# A nanobody against the terminal helices of profilin

The surface covered by this nanobody is formed mainly by the N-terminal and C-terminal helices of profilin, a small actin-binding protein. Together with neighbouring loops, they present aromatic and aliphatic side chains interspersed with polar ones.

Profilin sequence: MSAWDPYLDNLIARSKDGAGNTHIDKACIIGMNDGGSLWITATHANAIQITQPEAKTIAQCFNSKKYDTFTMNGVRVGGLKYQFLREMDNTVFAKKKEHGAVTLQASKTAVIIAHCPEGKQQGTANKAVNDIVEYLVSVGV

Starting nanobody: QLQLVESGGGLVQAGGSMRLSCAASRNIDHLDVGWHRQAPGKQRELVAKILIEFTVYADSVKGRFTISRDNTKNTVYLQMNSLKVEDTAVYYCAAYDFLEGTTYWGQGTQVTVSS

Co-folded model of the target and the binder:
């Protein structure tokens, strides 16, 4: 069990709004400087089943701050290809019809990846991701 | 809900070493845990903190102090080497639980460095 698992749990919990709707159903945390190593427990019930090639590509893009791979090849997460929408402030947004959206946001050393299901509010999911990333940056992560 | 108990303080000669311990009443593996100090007439200042494997040090202690943790004992340590008279202060253990938004403080332990 990883000490990062509570941060995954908290991310999902933070995506819950006042009406009780949860806007992130799955997430993961990968290392930026180590080729995309998974920081959470791979068998966690809410873990995105990210592949090593997917994680490596993501880590390389955020390290270089060059996102051309996402534009040309899509954002590949959990065996699905999401259409790249934009990058802004170390955050990548992508969507796939009937599967929802993914948000990828980098701290100094990690990338948080969150899935917002179709029909849920991506804005609420994005705020939850940003809250966690800001805290991690403040403590040297 | 979380209790923090410091130990290991006392009197030490300048140039000496001392290790402080902060024992927690429950698992703290995912918490931001650290040491602050307050010298007489001064504001409390951060000395060092650790989150999982990530550490931050105040400039005044870099190279002399080392924070570490033993998760099997729910304990965080501050190894203080090459102590100076200006390191004299009350040292407080603090833990920040990001999930709750709560900071927990110990009662503090006195460190006195004599010339």
């Amino acid at each position: 069990m990883s000490a990062w698992d509570p941060y995954l749990d908290n991310l999902i919990a933070r995506s819950k709004d006042g009406a009780g709707n949860t806007h992130i159903d799955k997430a993961c945390i990968i290392g930026m400087n180590d080729g995309g190593s998974l920081w959470i427990t791979a068998t966690h019930a809410n873990a995105i089943q990210i592949t090593q090639p997917e994680a490596k590509t993501i880590a390389q893009c955020f390290n270089s701050k060059k996102y051309d791979t996402f534009t040309m090849n899509g954002v590949r997460v959990g065996g699905l290809k999401y259409q790249f929408l934009r990058e802004m402030d170390n955050t990548v947004f992508a969507k796939k019809k009937e599967h929802g959206a993914v948000t990828l946001q980098a701290s100094k050393t990690a990338v948080i990846i969150a899935h917002c299901p179709e029909g849920k509010q991506q804005g609420t999911a994005n705020k939850a991701v940003n809250d966690i990333v800001e805290y991690l940056v403040s403590v040297g992560v | 809900q979380l209790q923090l108990v410091e130990s290991g303080g006392g009197l030490v000669q300048a140039g000496g070493s001392m290790r402080l311990s902060c024992a927690a009443s429950r698992n703290i593996d995912h918490l931001d845990v650290g040491w602050h100090r307050q010298a007489p007439g001064k504001q409390r200042e951060l000395v060092a903190k650790i989150l999982i494997e990530f550490t931050v040090y105040a400039d005044s202690v870099k190279g002399r102090f080392t924070i570490s943790r033993d998760n099997t004992k729910n304990t965080v340590y501050l190894q203080m080497n090459s102590l100076k008279v200006e390191d004299t202060a009350v040292y407080y253990c603090a833990a920040y639980d990001f999930l709750e938004g709560t900071t927990y403080w110990g009662q503090g332990t006195q460190v006195t460095v004599s010339s």

Residues are numbered sequentially along each chain, without an antibody numbering scheme. At the start, the binder's CDR1 lies against profilin's P6 and Y7. CDR2 covers the region around the target's W4 and V139, and CDR3 meets its N10, R14, I132 and Y135.

Each step makes one mutation in the running best and is compared with it. All structures and effects described here come from computation, and none has been measured in an experiment.

## CDR2 beside the interface

The first step, T55P, is predicted to tighten binding and becomes the running best. Neither threonine nor proline keeps a lasting contact with profilin here, although the binder's L99 in CDR3 now reaches the target's P6 and Y7. Proline restricts the backbone and may favor a useful CDR2 conformation, but local contacts do not explain the gain.

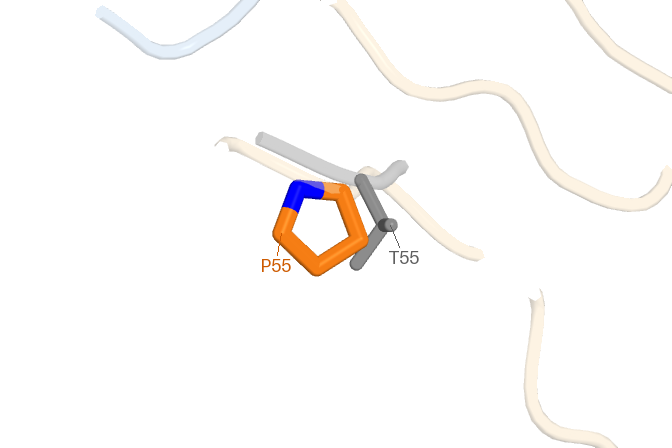
T55P, with the old side chain gray and the new one orange; target residues, blue in other close-ups, are too distant to be drawn. Each close-up shows one of several predicted models, with close polar atoms joined by dashes; the text follows the consensus of the predictions, so the two can differ.

## CDR3 and CDR1 across the helices

With F98I in CDR3, the design is predicted to bind far more weakly, so phenylalanine stays. Its ring spans both helices, touching profilin's R14, I132 and Y135. Isoleucine keeps Y135 and finds Y7 but gives up R14 and I132, while the binder's L99 loses Y7. A shorter, branched side chain seems unable to replace the broad ring.

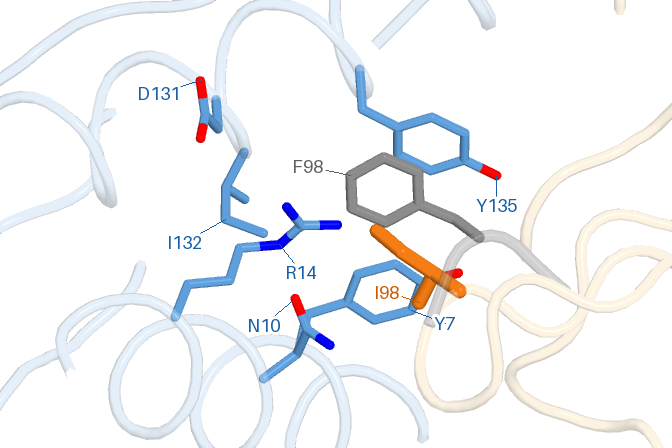
F98I among target residues Y7, R14, I132 and Y135.

D32L in CDR1 is expected to help and is carried forward. Aspartate only grazes the target's Y135 and V139, whereas leucine settles against V139, and the binder's L51 gains a contact with profilin's V141. Exchanging a carboxylate for hydrocarbon probably suits this nonpolar patch, where a charge would be costly to shield from water.

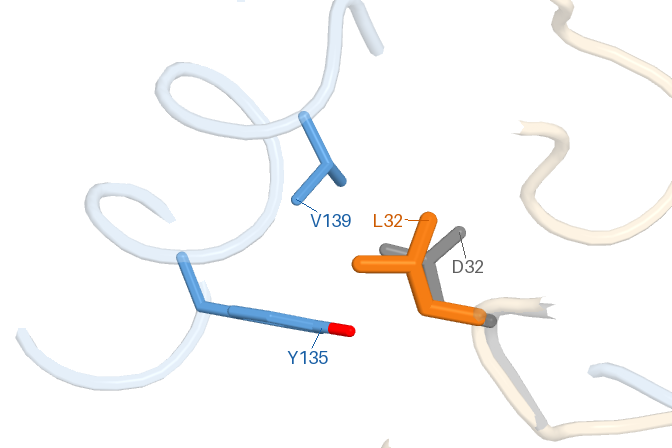
D32L beside the target's Y135 and V139.

L99F in CDR3 gives a design predicted to bind better, making T55P/D32L/L99F the running best. Phenylalanine touches the same profilin residues as leucine, P6, Y7 and N10, and the binder's H30 now also rests against Y7. The flat ring may fit the helix surface more closely and help seat CDR1 beside it.

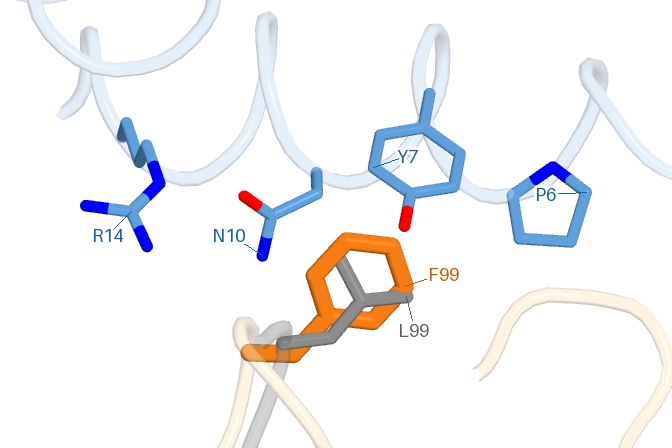
L99F with target residues P6, Y7, N10 and R14.

F98Y leaves predicted binding about the same, and the running best keeps F98. Tyrosine retains contact with the target's R14 and Y135, loses I132, and forms hydrogen bonds to R14 and the backbone of D131. These bonds may simply offset the lost nonpolar contact and the cost of stripping water from the hydroxyl.

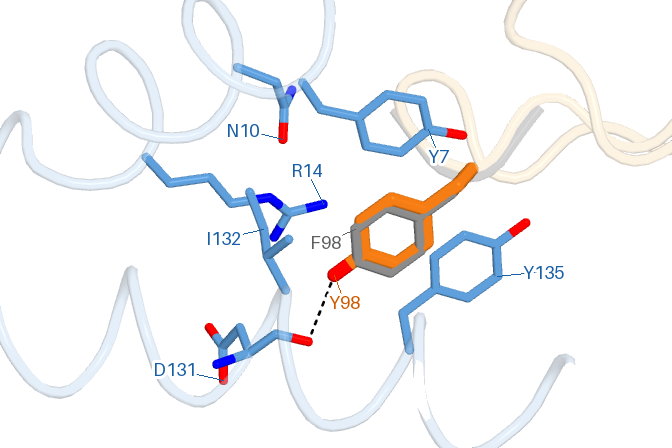
F98Y with the target's R14, D131, I132 and Y135.

## CDR2 and profilin's C-terminus

By the model, L51Y is far less likely to bind, and it is not kept. The binder's leucine nestles against profilin's V139 and V141. The tyrosine variant cannot be placed reliably on the target, so its contacts are unknown. A large ring with a polar tip may not fit the available space, though this is conjecture.

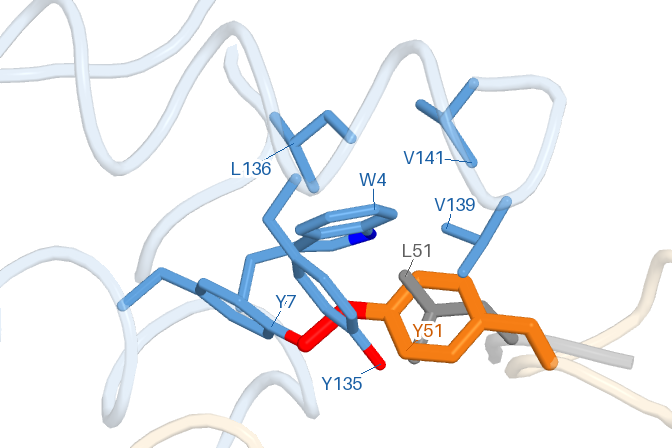
L51Y near target residues W4, Y7, V139 and V141.

F54H makes little difference to predicted binding, so F54 remains. Phenylalanine lies against the target's W4, W39, T109 and V141. Histidine keeps W39 and V141, while the binder's L51 takes up contact with W4. The broad reach of phenylalanine apparently adds little here, or its neighbour compensates for the loss.

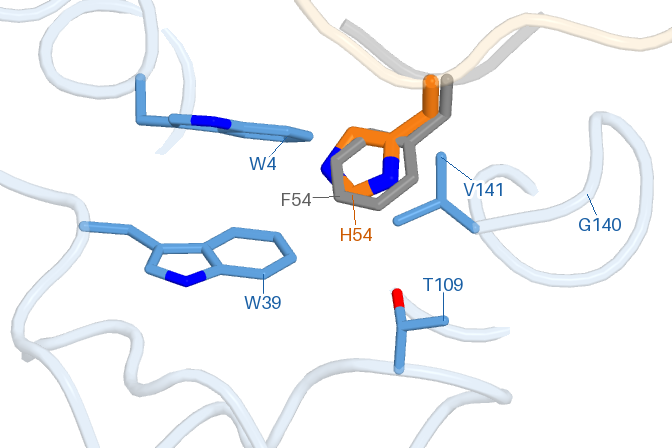
F54H among the target's W4, W39, T109 and V141.

## The N-terminal helix around P6 and Y7

H30M in CDR1 is expected to hurt and is set aside. Both residues touch profilin's P6 and hydrogen-bond to Y7 through their backbone, but only histidine also lies against Y7. Since the hydrogen bond survives, the loss probably reflects a fit between histidine's ring and the tyrosine that flexible methionine does not reproduce.

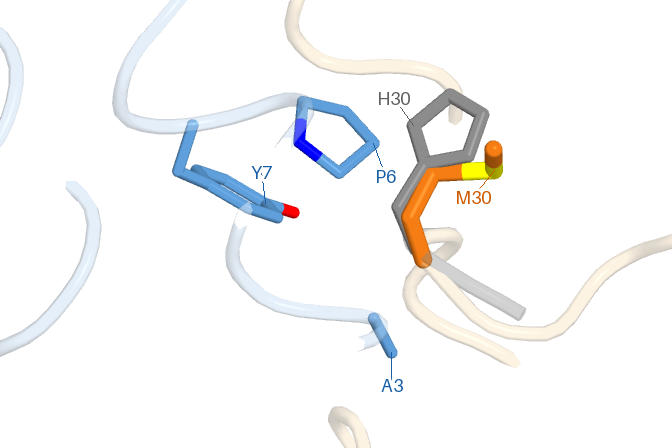
H30M beside target residues A3, P6 and Y7.

Weaker binding is predicted for F99Y, and phenylalanine is retained. Of the target's P6, Y7 and N10, tyrosine holds only N10, and the binder's H30 no longer rests against Y7. The added hydroxyl may shift the ring off the nonpolar part of the helix, through its bulk or its need for water.

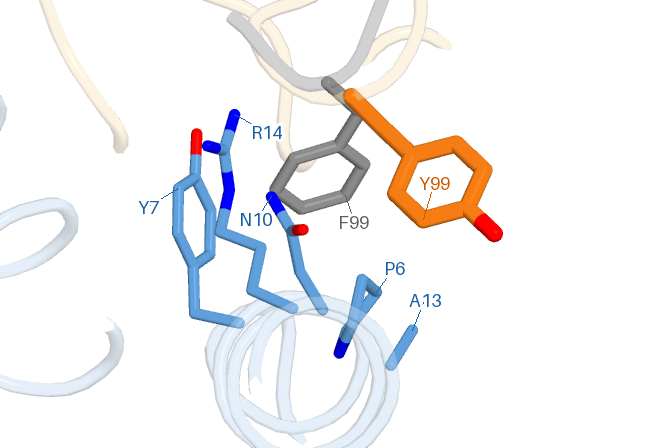
F99Y with the target's P6, Y7, N10 and R14.

## The surface between V139 and W4

The L32A variant is predicted to bind worse, so leucine stays. Alanine only brushes profilin's Y135 and V139, much as aspartate does. Elsewhere the binder's K49 gains V139 and its L51 gains W4 and Y7, while its H30 and Y96 stop resting against Y7 and Y135, respectively. Removing the charge at position 32 thus seems insufficient without the nonpolar bulk to reach V139.

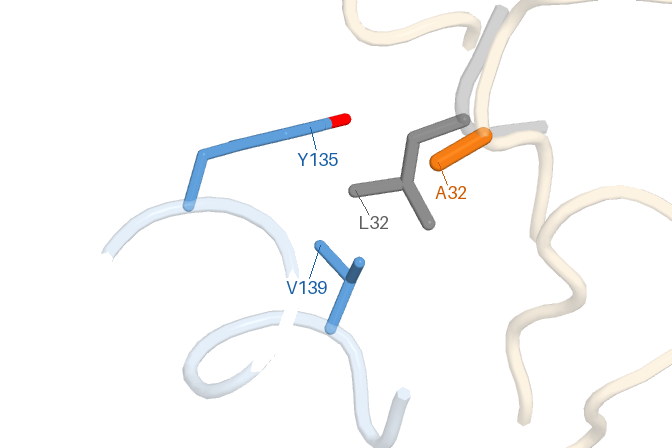
L32A next to target residues Y135 and V139.

I52P in CDR2 is expected to hurt and is dropped. Proline preserves isoleucine's contacts with the target's A3 and W4, and the binder's E53 adds a hydrogen bond to W4. The binder's L51, however, leaves V139 as it gains W4. Proline's backbone constraint may reshape the loop at a cost that the new contacts do not repay.

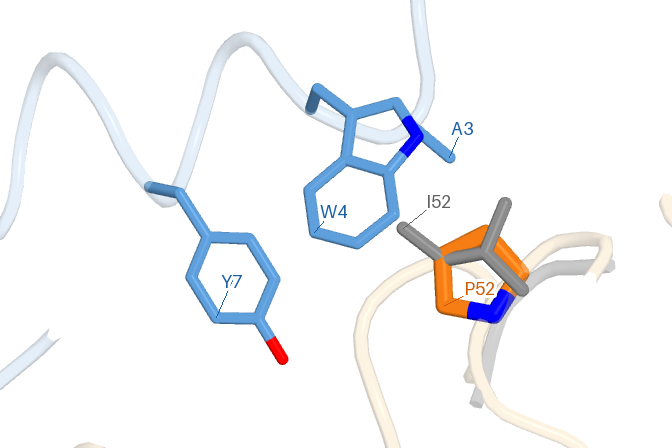
I52P with the target's A3, W4 and Y7.

## CDR3 from N10 to Y135

F99H makes binding less likely, by the model, and is not adopted. Histidine keeps profilin's Y7 and N10 and adds a hydrogen bond to N10, but it loses P6, and the binder's H30 again ceases to lie against Y7. As with tyrosine, a more polar ring appears to suit this surface less well than phenylalanine.

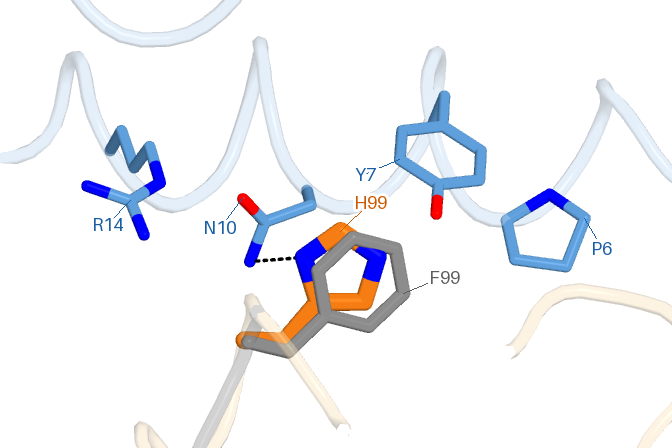
F99H among target residues P6, Y7, N10 and R14.

Predicted binding is essentially unchanged by Y96F, and the running best keeps tyrosine. Either ring at this CDR3 position leans on profilin's Y135, which suggests that the hydroxyl contributes little.

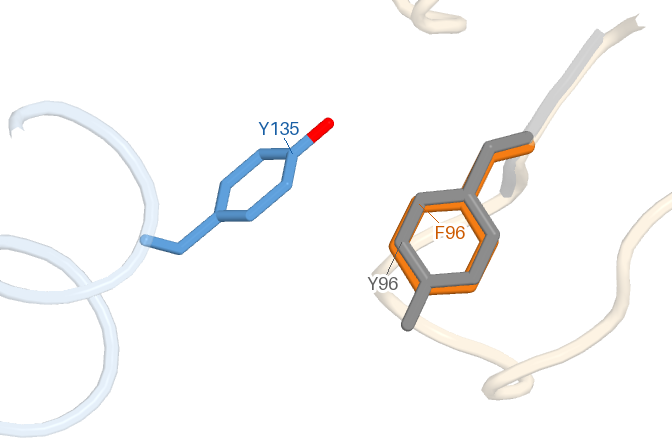
Y96F beside the target's Y135.

## The loops around W39 and V141

F54T is predicted to bind about as well as the running best, which stays as it is. Threonine gives up the target's W4, W39 and T109 and keeps only V141. Taken with the histidine variant, this implies that binder position 54 needs no ring, however extensive phenylalanine's contacts look.

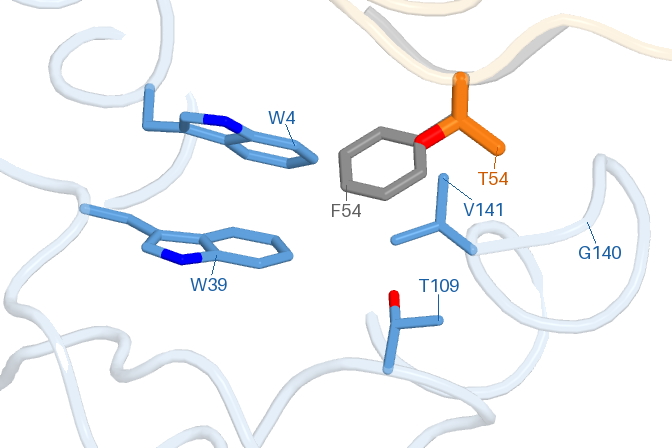
F54T with target residues W4, W39, T109 and V141.

## The face of Y135

F98S is expected to hurt greatly and is rejected. Serine still touches profilin's Y135 but loses R14 and I132, and the binder's H30 loses its close fit against Y7. Isoleucine also misses R14, whereas tyrosine keeps it and tolerates losing I132. The likely requirement is therefore an aromatic ring that spans R14 and Y135.

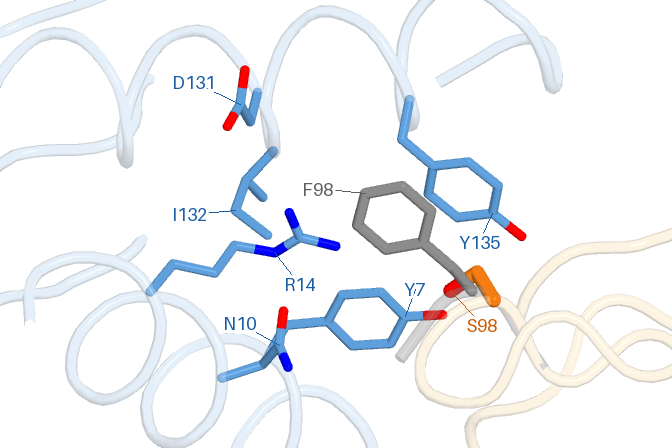
F98S among the target's Y7, R14, I132 and Y135.

With Y96K, the nanobody is predicted to bind more weakly, so tyrosine remains. Lysine loses the contact with profilin's Y135 and finds no stable partner in its place. Because phenylalanine serves as well as tyrosine, the missing feature is probably the aromatic surface.

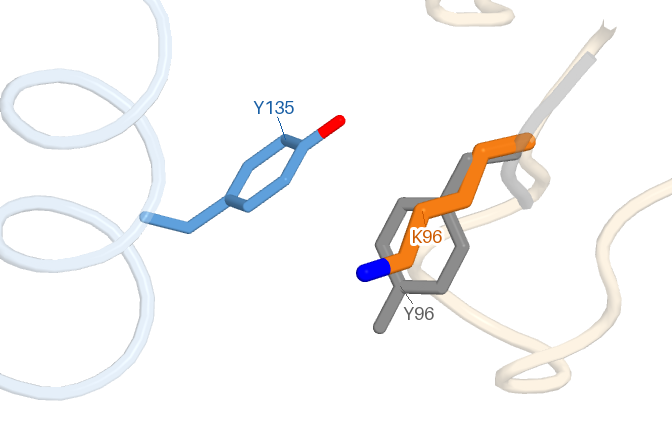
Y96K near target residue Y135.

## CDR2 at profilin's N-terminus

I52N has no clear effect on predicted binding and is not carried forward. Asparagine keeps the target's W4 and loses A3, while the binder's L51 gains W4 and Y7 without leaving V139. Tolerance of a polar residue supports the inference that proline's penalty here comes from the backbone.

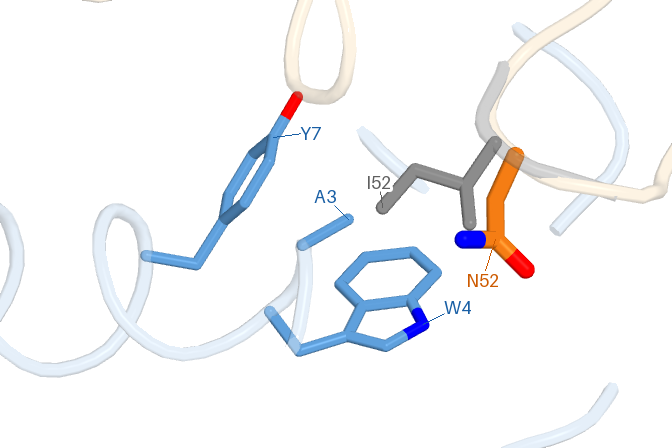
I52N beside target residues A3, W4 and Y7.

## What this surface wants from a binder

The best design overall is T55P/D32L/L99F. It is predicted to bind far more tightly than the starting nanobody, and its interface is modelled with confidence.

Final sequence: QLQLVESGGGLVQAGGSMRLSCAASRNIDHLLVGWHRQAPGKQRELVAKILIEFPVYADSVKGRFTISRDNTKNTVYLQMNSLKVEDTAVYYCAAYDFFEGTTYWGQGTQVTVSS

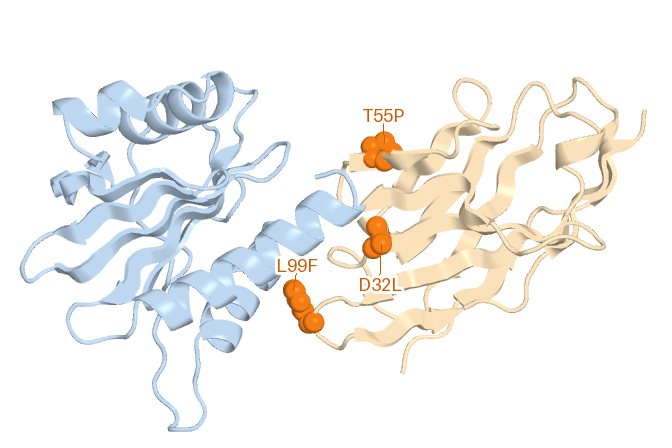
The whole final complex, with profilin pale blue, the nanobody pale orange and the side chains from T55P/D32L/L99F as orange spheres.

The predictions favor a group of aromatic residues in the binder's CDR3. Position 98 takes phenylalanine or tyrosine to bridge profilin's R14 and Y135, and position 96 takes either ring against Y135. Position 99 does best with phenylalanine over the target's P6, Y7 and N10, with the binder's H30 nearby on P6 and Y7.

Around the target's V139, the predictions favor leucine at binder positions 32 and 51. Proline is preferred to threonine at 55, apparently for an indirect reason. Positions 52 and 54 are more permissive, the former accepting asparagine and the latter histidine or threonine.

By the model, the choices most to be avoided are a smaller, nonaromatic residue at 98 and tyrosine at 51. Also disfavored are aspartate or alanine at 32, polar rings at 99, lysine at 96, methionine at 30 and proline at 52. No variant that adds a hydrogen bond improves predicted binding, so this surface appears chiefly to reward well-fitted nonpolar and aromatic contact.